Researcher: What surface does this nanobody cover on its target, the small ubiquitin-related modifier (SUMO) of Plectus sambesii?

Modeller: Mainly an exposed strand and the helix beside it. The structures and binding changes are all computed by a model that scores predicted interfaces, not measured.

Researcher: Here are the sequences, numbered sequentially rather than by an antibody scheme.

Target: MSQSSEEVDKKPLKAINTDGPPSESKEDKSLTLKVKDQNGVELTFRYKKTATLHKLFDYYCEQMNFSAALVRFIYDGVHILAKQTPEELNLKDGDVIEVFARQDGGGRHYY

Starting nanobody: QVQLVESGGGLVQPGRSLRLSCAASGYPVSDYINAWYRQAPGKQRELVASIVSDDMLAYADSVKGRFTISRDNGKNTVYLQMNSLKPEDTAVYYCNVNRSSYWGQGTQVTVSS

A model of the two together, with the target as the first chain:
Amino acid sequence: MSQSSEEVDKKPLKAINTDGPPSESKEDKSLTLKVKDQNGVELTFRYKKTATLHKLFDYYCEQMNFSAALVRFIYDGVHILAKQTPEELNLKDGDVIEVFARQDGGGRHYY
Amino acid sequence: QVQLVESGGGLVQPGRSLRLSCAASGYPVSDYINAWYRQAPGKQRELVASIVSDDMLAYADSVKGRFTISRDNGKNTVYLQMNSLKPEDTAVYYCNVNRSSYWGQGTQVTVSS
Repeated sequence: MSQSSEEVDKKPLKAINTDGPPSESKEDKSLTLKVKDQNGVELTFRYKKTATLHKLFDYYCEQMNFSAALVRFIYDGVHILAKQTPEELNLKDGDVIEVFARQDGGGRHYY
Repeated sequence: QVQLVESGGGLVQPGRSLRLSCAASGYPVSDYINAWYRQAPGKQRELVASIVSDDMLAYADSVKGRFTISRDNGKNTVYLQMNSLKPEDTAVYYCNVNRSSYWGQGTQVTVSS
């Protein structure tokens, strides 16, 4: 007699984007981006050129346990915003986005 | 009931390839974030690759260009194609959904001469 029906699991959260790929090839519509924090920890992303950076920033912060409100995303020394797209920013394959703490006071914060 | 079953691990020589499979049940893989993690002895479990959506894939720097994550929605299965394997890829590989508490049992990959 097996009693394994007591599931405490929660249903997994839905994926952020479930749309199918466009009719164009992925190489034409996507690029490779690297996101690196102040400690040198880096993730590499394959990302749609026309998508806003919201999902990239949200995922990276969640994966790295950062509060998005307390960090800045920097490309080539310039603060970039989640509503912008790789295409608008003219990002190229292999480009690096850096993540820095926004706080400039007497403490370190990564909320 | 969410269940994840990894397979495809084994002992291989450096430079060879393996393809890992994660058979999922209890949810459609097309609707959720799917990921592969790995854990070497004495080390923390680390992200290897993730399908965040069809338009967004993520890879650890250590595997970029060598590993490819994919899924087959018809088979409800997530894959990790591992090319150019190195001894440092030796680990137990786990699949996961949505960074949840649902994990498979793991499949051992050993890369050794």

Each trial is compared with the reference, the best design so far. What does replacing the binder's aspartate 31 with leucine do, in CDR1?

Modeller: It is predicted to destabilize the complex. Asp31 only grazes target Lys14 and Ala15, and leucine finds no lasting partner. Losing a charge near a lysine seems less telling than it sounds, given such slight contact; an exposed greasy side chain may be the cost.

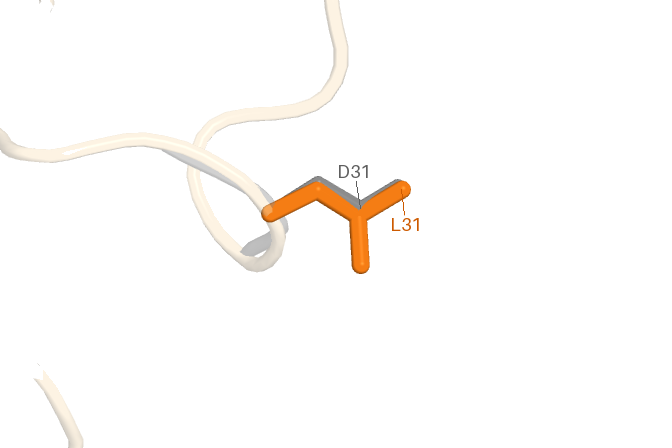
Aspartate 31 to leucine, with no target residue near enough to draw; close-ups show old side chains gray, new ones orange and target residues blue. Each close-up shows one of several predicted models, with close polar atoms joined by dashes; some don't hold up in repeat predictions, and the text doesn't count them.

Researcher: And valine 97 to phenylalanine, in CDR3?

Modeller: The prediction is a less stable complex. Neither side chain holds a target contact, but the binder shifts and its Arg99 loses a salt bridge to target Glu62. The ring may disturb the loop indirectly.

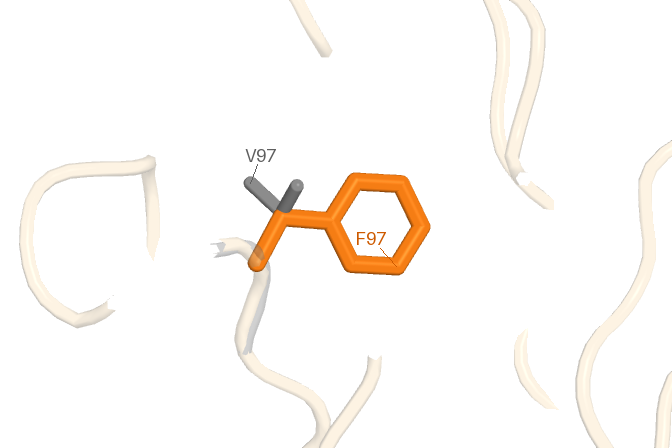
Valine 97 to phenylalanine, with no target residue within drawing distance.

Researcher: What about tyrosine 32 to leucine, aspartate 55 to asparagine and tyrosine 102 to phenylalanine together?

Modeller: They are predicted to destabilize the complex greatly. The pose moves, and position 32 stops resting against target Leu13 and Lys14. Asn55 keeps the packing and backbone hydrogen bond with target Lys48, while position 102 stays off the interface. The lost tyrosine contacts are a suspect, but no replacement is isolated.

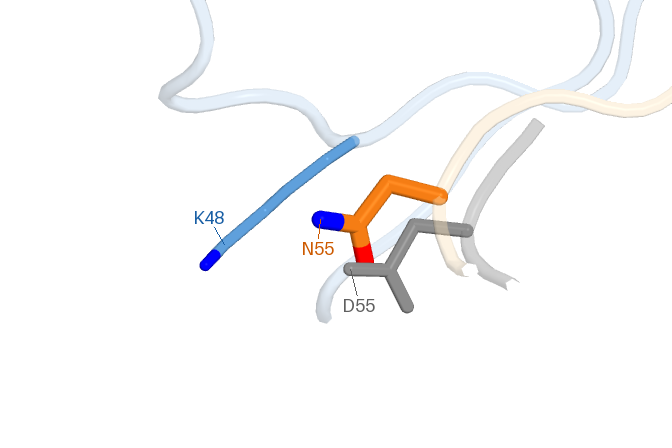
Aspartate 55 to asparagine, with target Lys48.

Researcher: How does serine 53 to aspartate fare, in CDR2?

Modeller: It is predicted to stabilize the complex and becomes the reference. Serine lies against target Asn17, whereas aspartate forms a salt bridge with Lys55 on the helix, a plausible source of the gain. As the binder resettles, its Ser50 also packs against target Tyr59 and hydrogen-bonds to it.

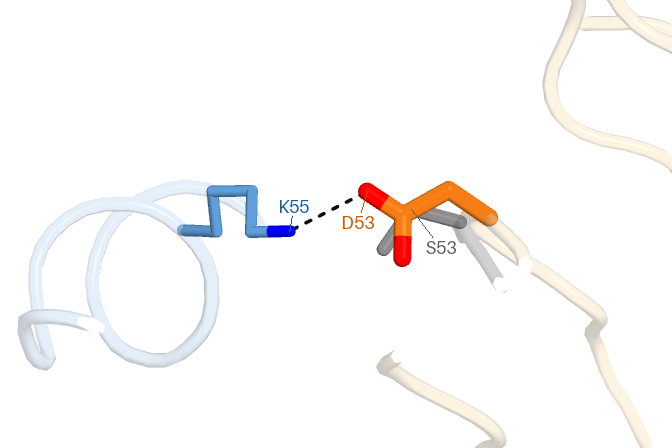
Serine 53 to aspartate, with target Lys55.

Researcher: And the binder's own tyrosine 59 to phenylalanine?

Modeller: The complex is predicted to gain stability, so Phe59 is carried forward. Both residues make the same backbone hydrogen bond with target Thr44. The contacts don't explain why removing the hydroxyl helps.

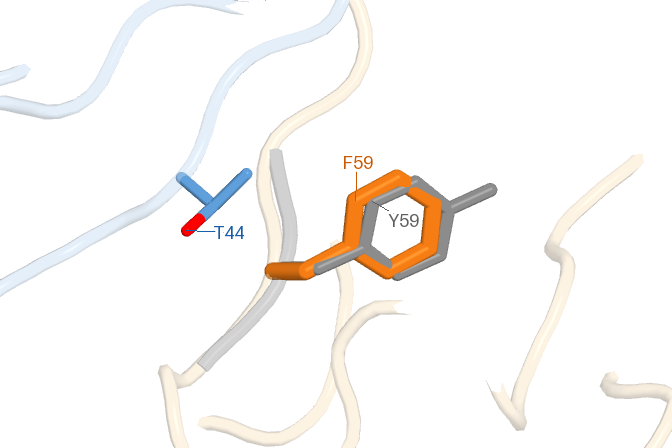
Tyrosine 59 to phenylalanine, with target Thr44.

Researcher: What about that phenylalanine 59 to glycine?

Modeller: A large destabilization is predicted. The backbone bond to target Thr44 survives, but the pose changes and binder Lys64 leaves that threonine. Binder Asp53 gains packing with target Lys55, and Asp55 a salt bridge with Lys48, without compensating. Glycine's flexibility may loosen the binder's strand.

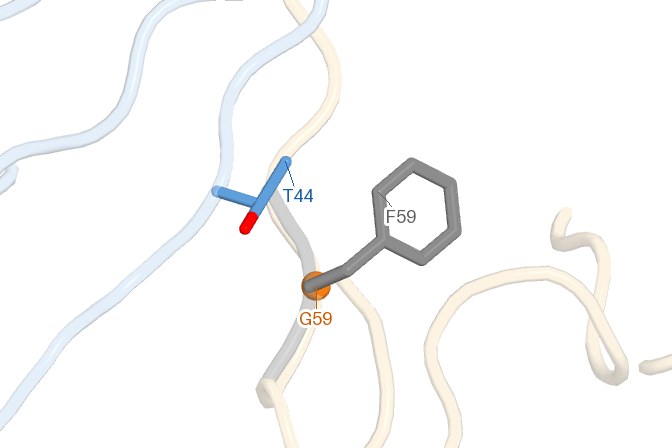
Phenylalanine 59 to glycine, with target Thr44.

Researcher: Back in CDR1, aspartate 31 to serine?

Modeller: Predicted stability is essentially unchanged, and Asp31 stays. The binder shifts, but neither residue engages the target consistently. Alongside the leucine result, this suggests that polarity matters here more than charge.

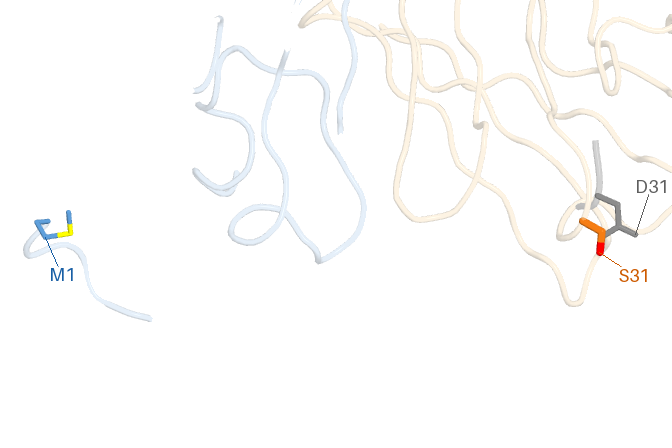
Aspartate 31 to serine, with target Met1.

Researcher: And isoleucine 33 to threonine, in the same loop?

Modeller: This is predicted to stabilize the complex, giving a new reference. Isoleucine packs against target Tyr59, which threonine only brushes. Less contact doesn't explain a gain, though the smaller residue may allow the accompanying shift in pose.

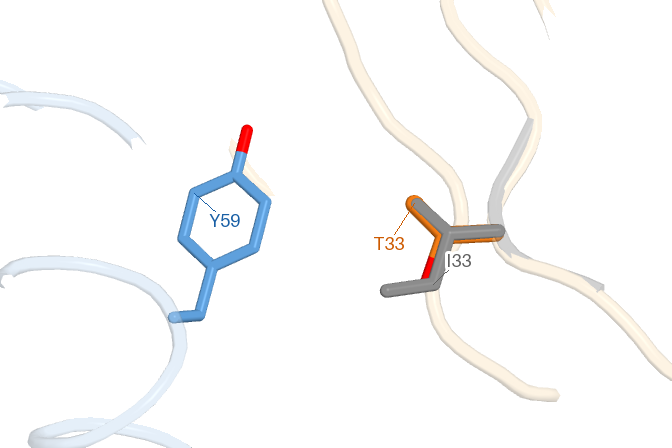
Isoleucine 33 to threonine, with target Tyr59.

Researcher: What does alanine 58 to lysine do, in CDR2?

Modeller: It is predicted to destabilize the complex severely. Alanine nestles against target Phe45 and Tyr59, where strand meets helix. With lysine there is no reliable pose to read contacts from, but a long, charged chain probably fits poorly against those rings.

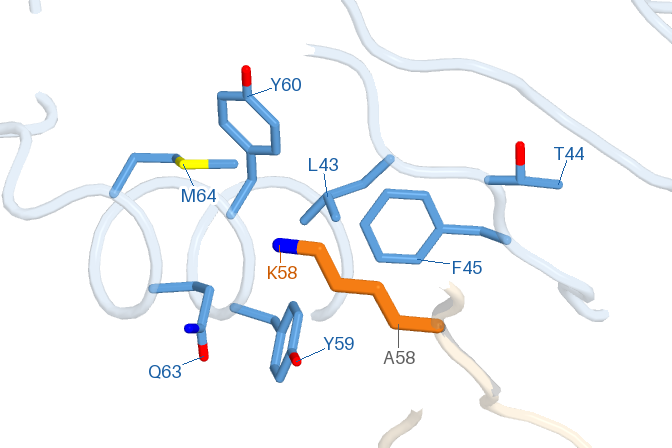
Alanine 58 to lysine, overlaid on the earlier pose with target Leu43, Thr44, Phe45, Tyr59, Tyr60, Gln63 and Met64.

Researcher: How about aspartate 53 to glutamine, aspartate 55 to tyrosine and arginine 99 to asparagine?

Modeller: Together they are predicted to leave the complex far less stable. Position 53 loses its salt bridge to target Lys55. Position 55 gives up those it makes in the reference with Lys26 and Lys48, though tyrosine adds packing on Tyr47 and Lys55. Asn99 loses the bridge to Glu62 and scarcely reaches the helix, and binder Met56 leaves target Lys55 as the pose shifts. The lost charge pairs may outweigh the new packing.

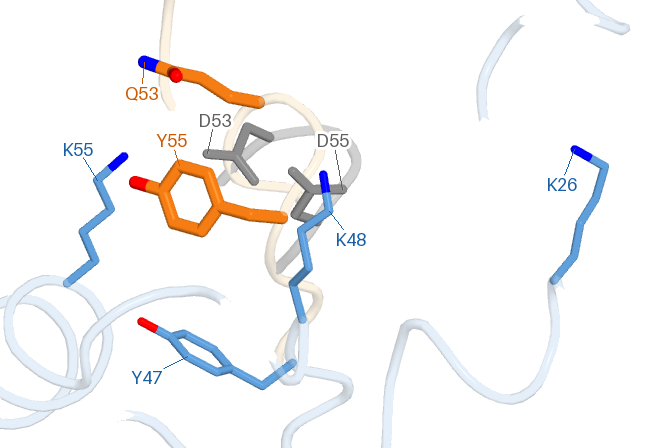
Aspartate 55 to tyrosine and aspartate 53 to glutamine, with target Lys26, Tyr47, Lys48 and Lys55.

Researcher: And aspartate 55 to asparagine, leucine 57 to valine and arginine 99 to threonine?

Modeller: The model predicts a sharp loss of stability. Backbone bonds to target Lys48 and Arg46 persist, but Asn55 forms no salt bridges, Val57 no longer packs on Arg46, and Thr99 hardly reaches Glu62. The binder moves, and its framework Tyr37 loses a hydrogen bond to target Gln63. The blame can't be divided.

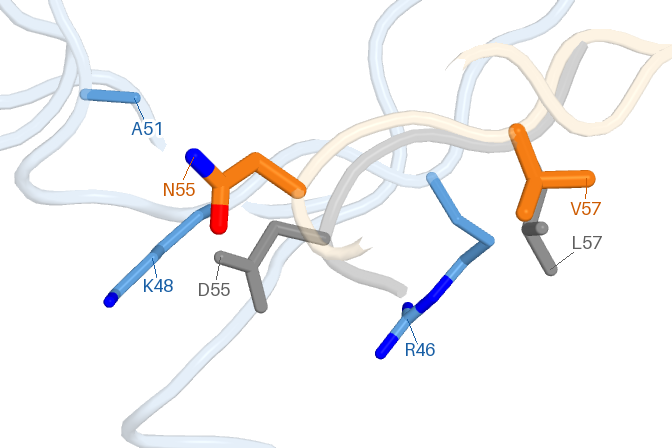
Aspartate 55 to asparagine and leucine 57 to valine, with target Arg46, Lys48 and Ala51.

Researcher: What about aspartate 55 to tryptophan, alanine 58 to valine and arginine 99 to tryptophan?

Modeller: The set is predicted to stabilize the complex, and all three enter the reference. Trp55 keeps the backbone bond and lies against target Tyr47, Lys48, Ala51 and Lys55. Val58 adds target Leu43 to its two aromatic neighbours. Trp99 covers Tyr59, Glu62 and Gln63, hydrogen-bonding to the last. Broader packing seems to repay the lost salt bridges and binder Met56's lost contact with target Leu56 in the shifted pose, but no one replacement can take the credit.

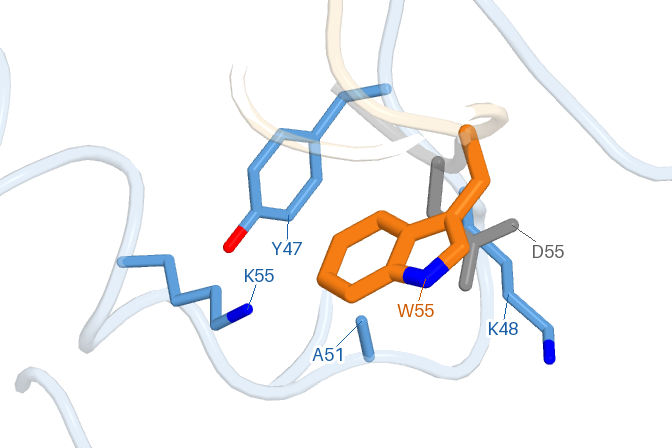
Aspartate 55 to tryptophan, with target Tyr47, Lys48, Ala51 and Lys55.

Researcher: And leucine 57 to arginine, in CDR2?

Modeller: No real change in stability is predicted, so leucine stays. Arginine keeps the backbone bond to target Arg46 without packing against it, suggesting that the backbone matters more. Binder Trp55 shifts toward target Lys26 and Lys29, giving up Tyr47, Ala51 and its backbone bond to Lys48.

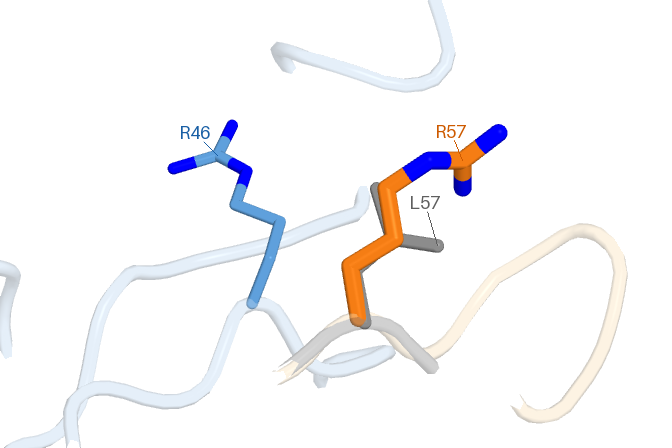
Leucine 57 to arginine, with target Arg46.

Researcher: What happens with tryptophan 55 to phenylalanine?

Modeller: The complex is predicted to be about as stable, and Trp55 remains. In a shifted pose, phenylalanine keeps only Lys48 among tryptophan's target partners, without the backbone bond, and picks up Lys26 and Lys29. Rings can lie along the hydrocarbon part of lysines, so this may be an even trade.

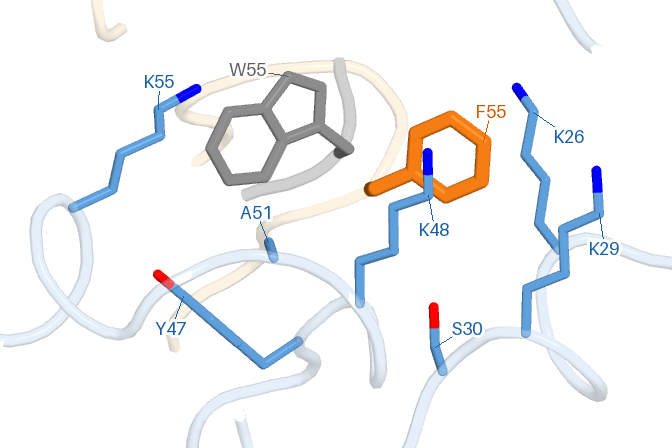
Tryptophan 55 to phenylalanine, with target Lys26, Lys29, Ser30, Tyr47, Lys48, Ala51 and Lys55.

Researcher: And leucine 57 to proline?

Modeller: That is predicted to destabilize the complex drastically, and no dependable pose emerges. Proline lacks an amide hydrogen and restricts the backbone, so it probably breaks the pairing with target Arg46 that leucine, valine and arginine all keep.

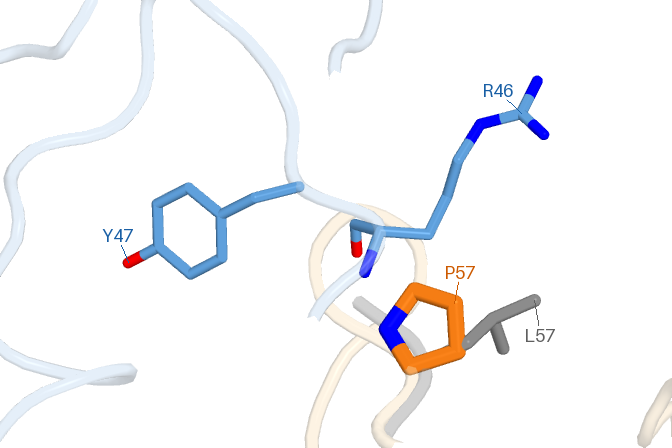
Leucine 57 to proline, overlaid on the earlier pose with target Arg46 and Tyr47.

Researcher: How do aspartate 53 to leucine, leucine 57 to isoleucine and valine 58 to tyrosine fare together?

Modeller: Predicted stability falls steeply. The pose is too uncertain to assign contacts. Leucine cannot form a salt bridge with target Lys55, and tyrosine may overfill valine's place against Leu43, Phe45 and Tyr59, but neither effect is separable from isoleucine's.

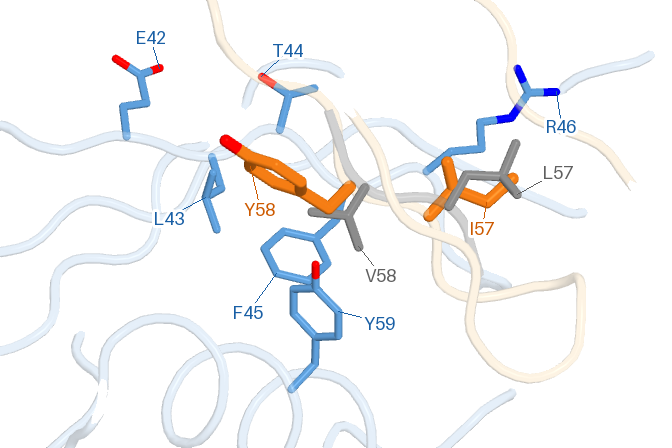
Valine 58 to tyrosine and leucine 57 to isoleucine, overlaid on the earlier pose with target Glu42, Leu43, Thr44, Phe45, Arg46 and Tyr59.

Researcher: And phenylalanine 59 to glutamine?

Modeller: The predicted effect on stability is negligible, so the reference stands. The backbone bond to target Thr44 holds. Binder Trp55 again trades Tyr47, Ala51 and its Lys48 backbone bond for target Lys26 and Lys29, while binder Asp54 hydrogen-bonds with Lys26. Position 59 apparently needs no ring, despite the glycine result.

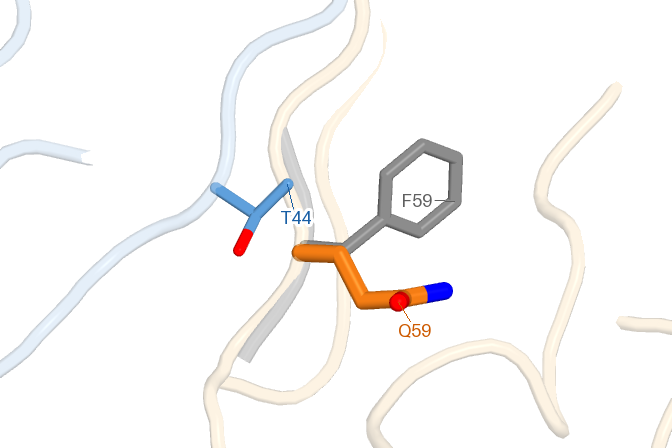
Phenylalanine 59 to glutamine, with target Thr44.

Researcher: Which design is best overall?

Modeller: The one carrying Thr33, Asp53, Trp55, Val58, Phe59 and Trp99. Its interface is confidently modelled, and the complex is predicted to be far more stable than at the start.

Final nanobody: QVQLVESGGGLVQPGRSLRLSCAASGYPVSDYTNAWYRQAPGKQRELVASIVDDWMLVFADSVKGRFTISRDNGKNTVYLQMNSLKPEDTAVYYCNVNWSSYWGQGTQVTVSS

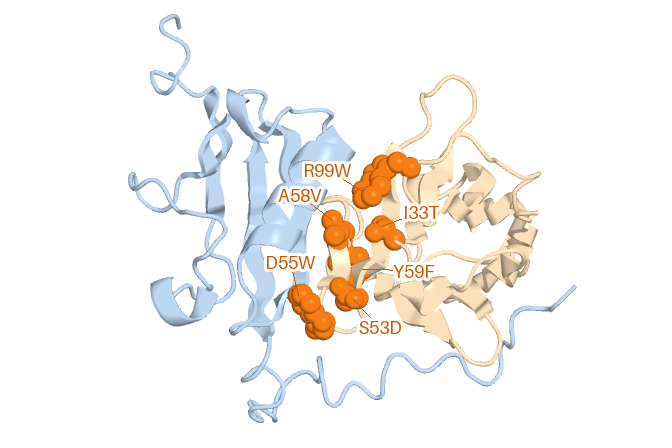
The final complex, with the target pale blue, the binder pale orange and side chains that differ from the start as orange spheres.

Researcher: So what does this target want from a binder?

Modeller: The predictions favor a CDR2 whose backbone pairs with the target's strand, binder 57 with Arg46 and 59 with Thr44. Those positions tolerate some side-chain variety, but avoid proline at 57 and glycine at 59. Binder Met56 and a compact hydrophobic residue at 58 cover target Phe45 and Tyr59; lysine at 58 is strongly disfavored, and tyrosine is suspect.

Around that core, the predictions favor aspartate at 53 facing target Lys55, threonine over isoleucine at 33, and a polar residue at 31, with phenylalanine avoided at 97. Tryptophan or phenylalanine suits 55, among the target's lysines, and tryptophan at 99 covers the helix at Tyr59, Glu62 and Gln63. The evidence for those rings over the original charges comes from combined replacements, as does the warning against short polar residues at 99, which give up the salt bridge and put little packing in its place.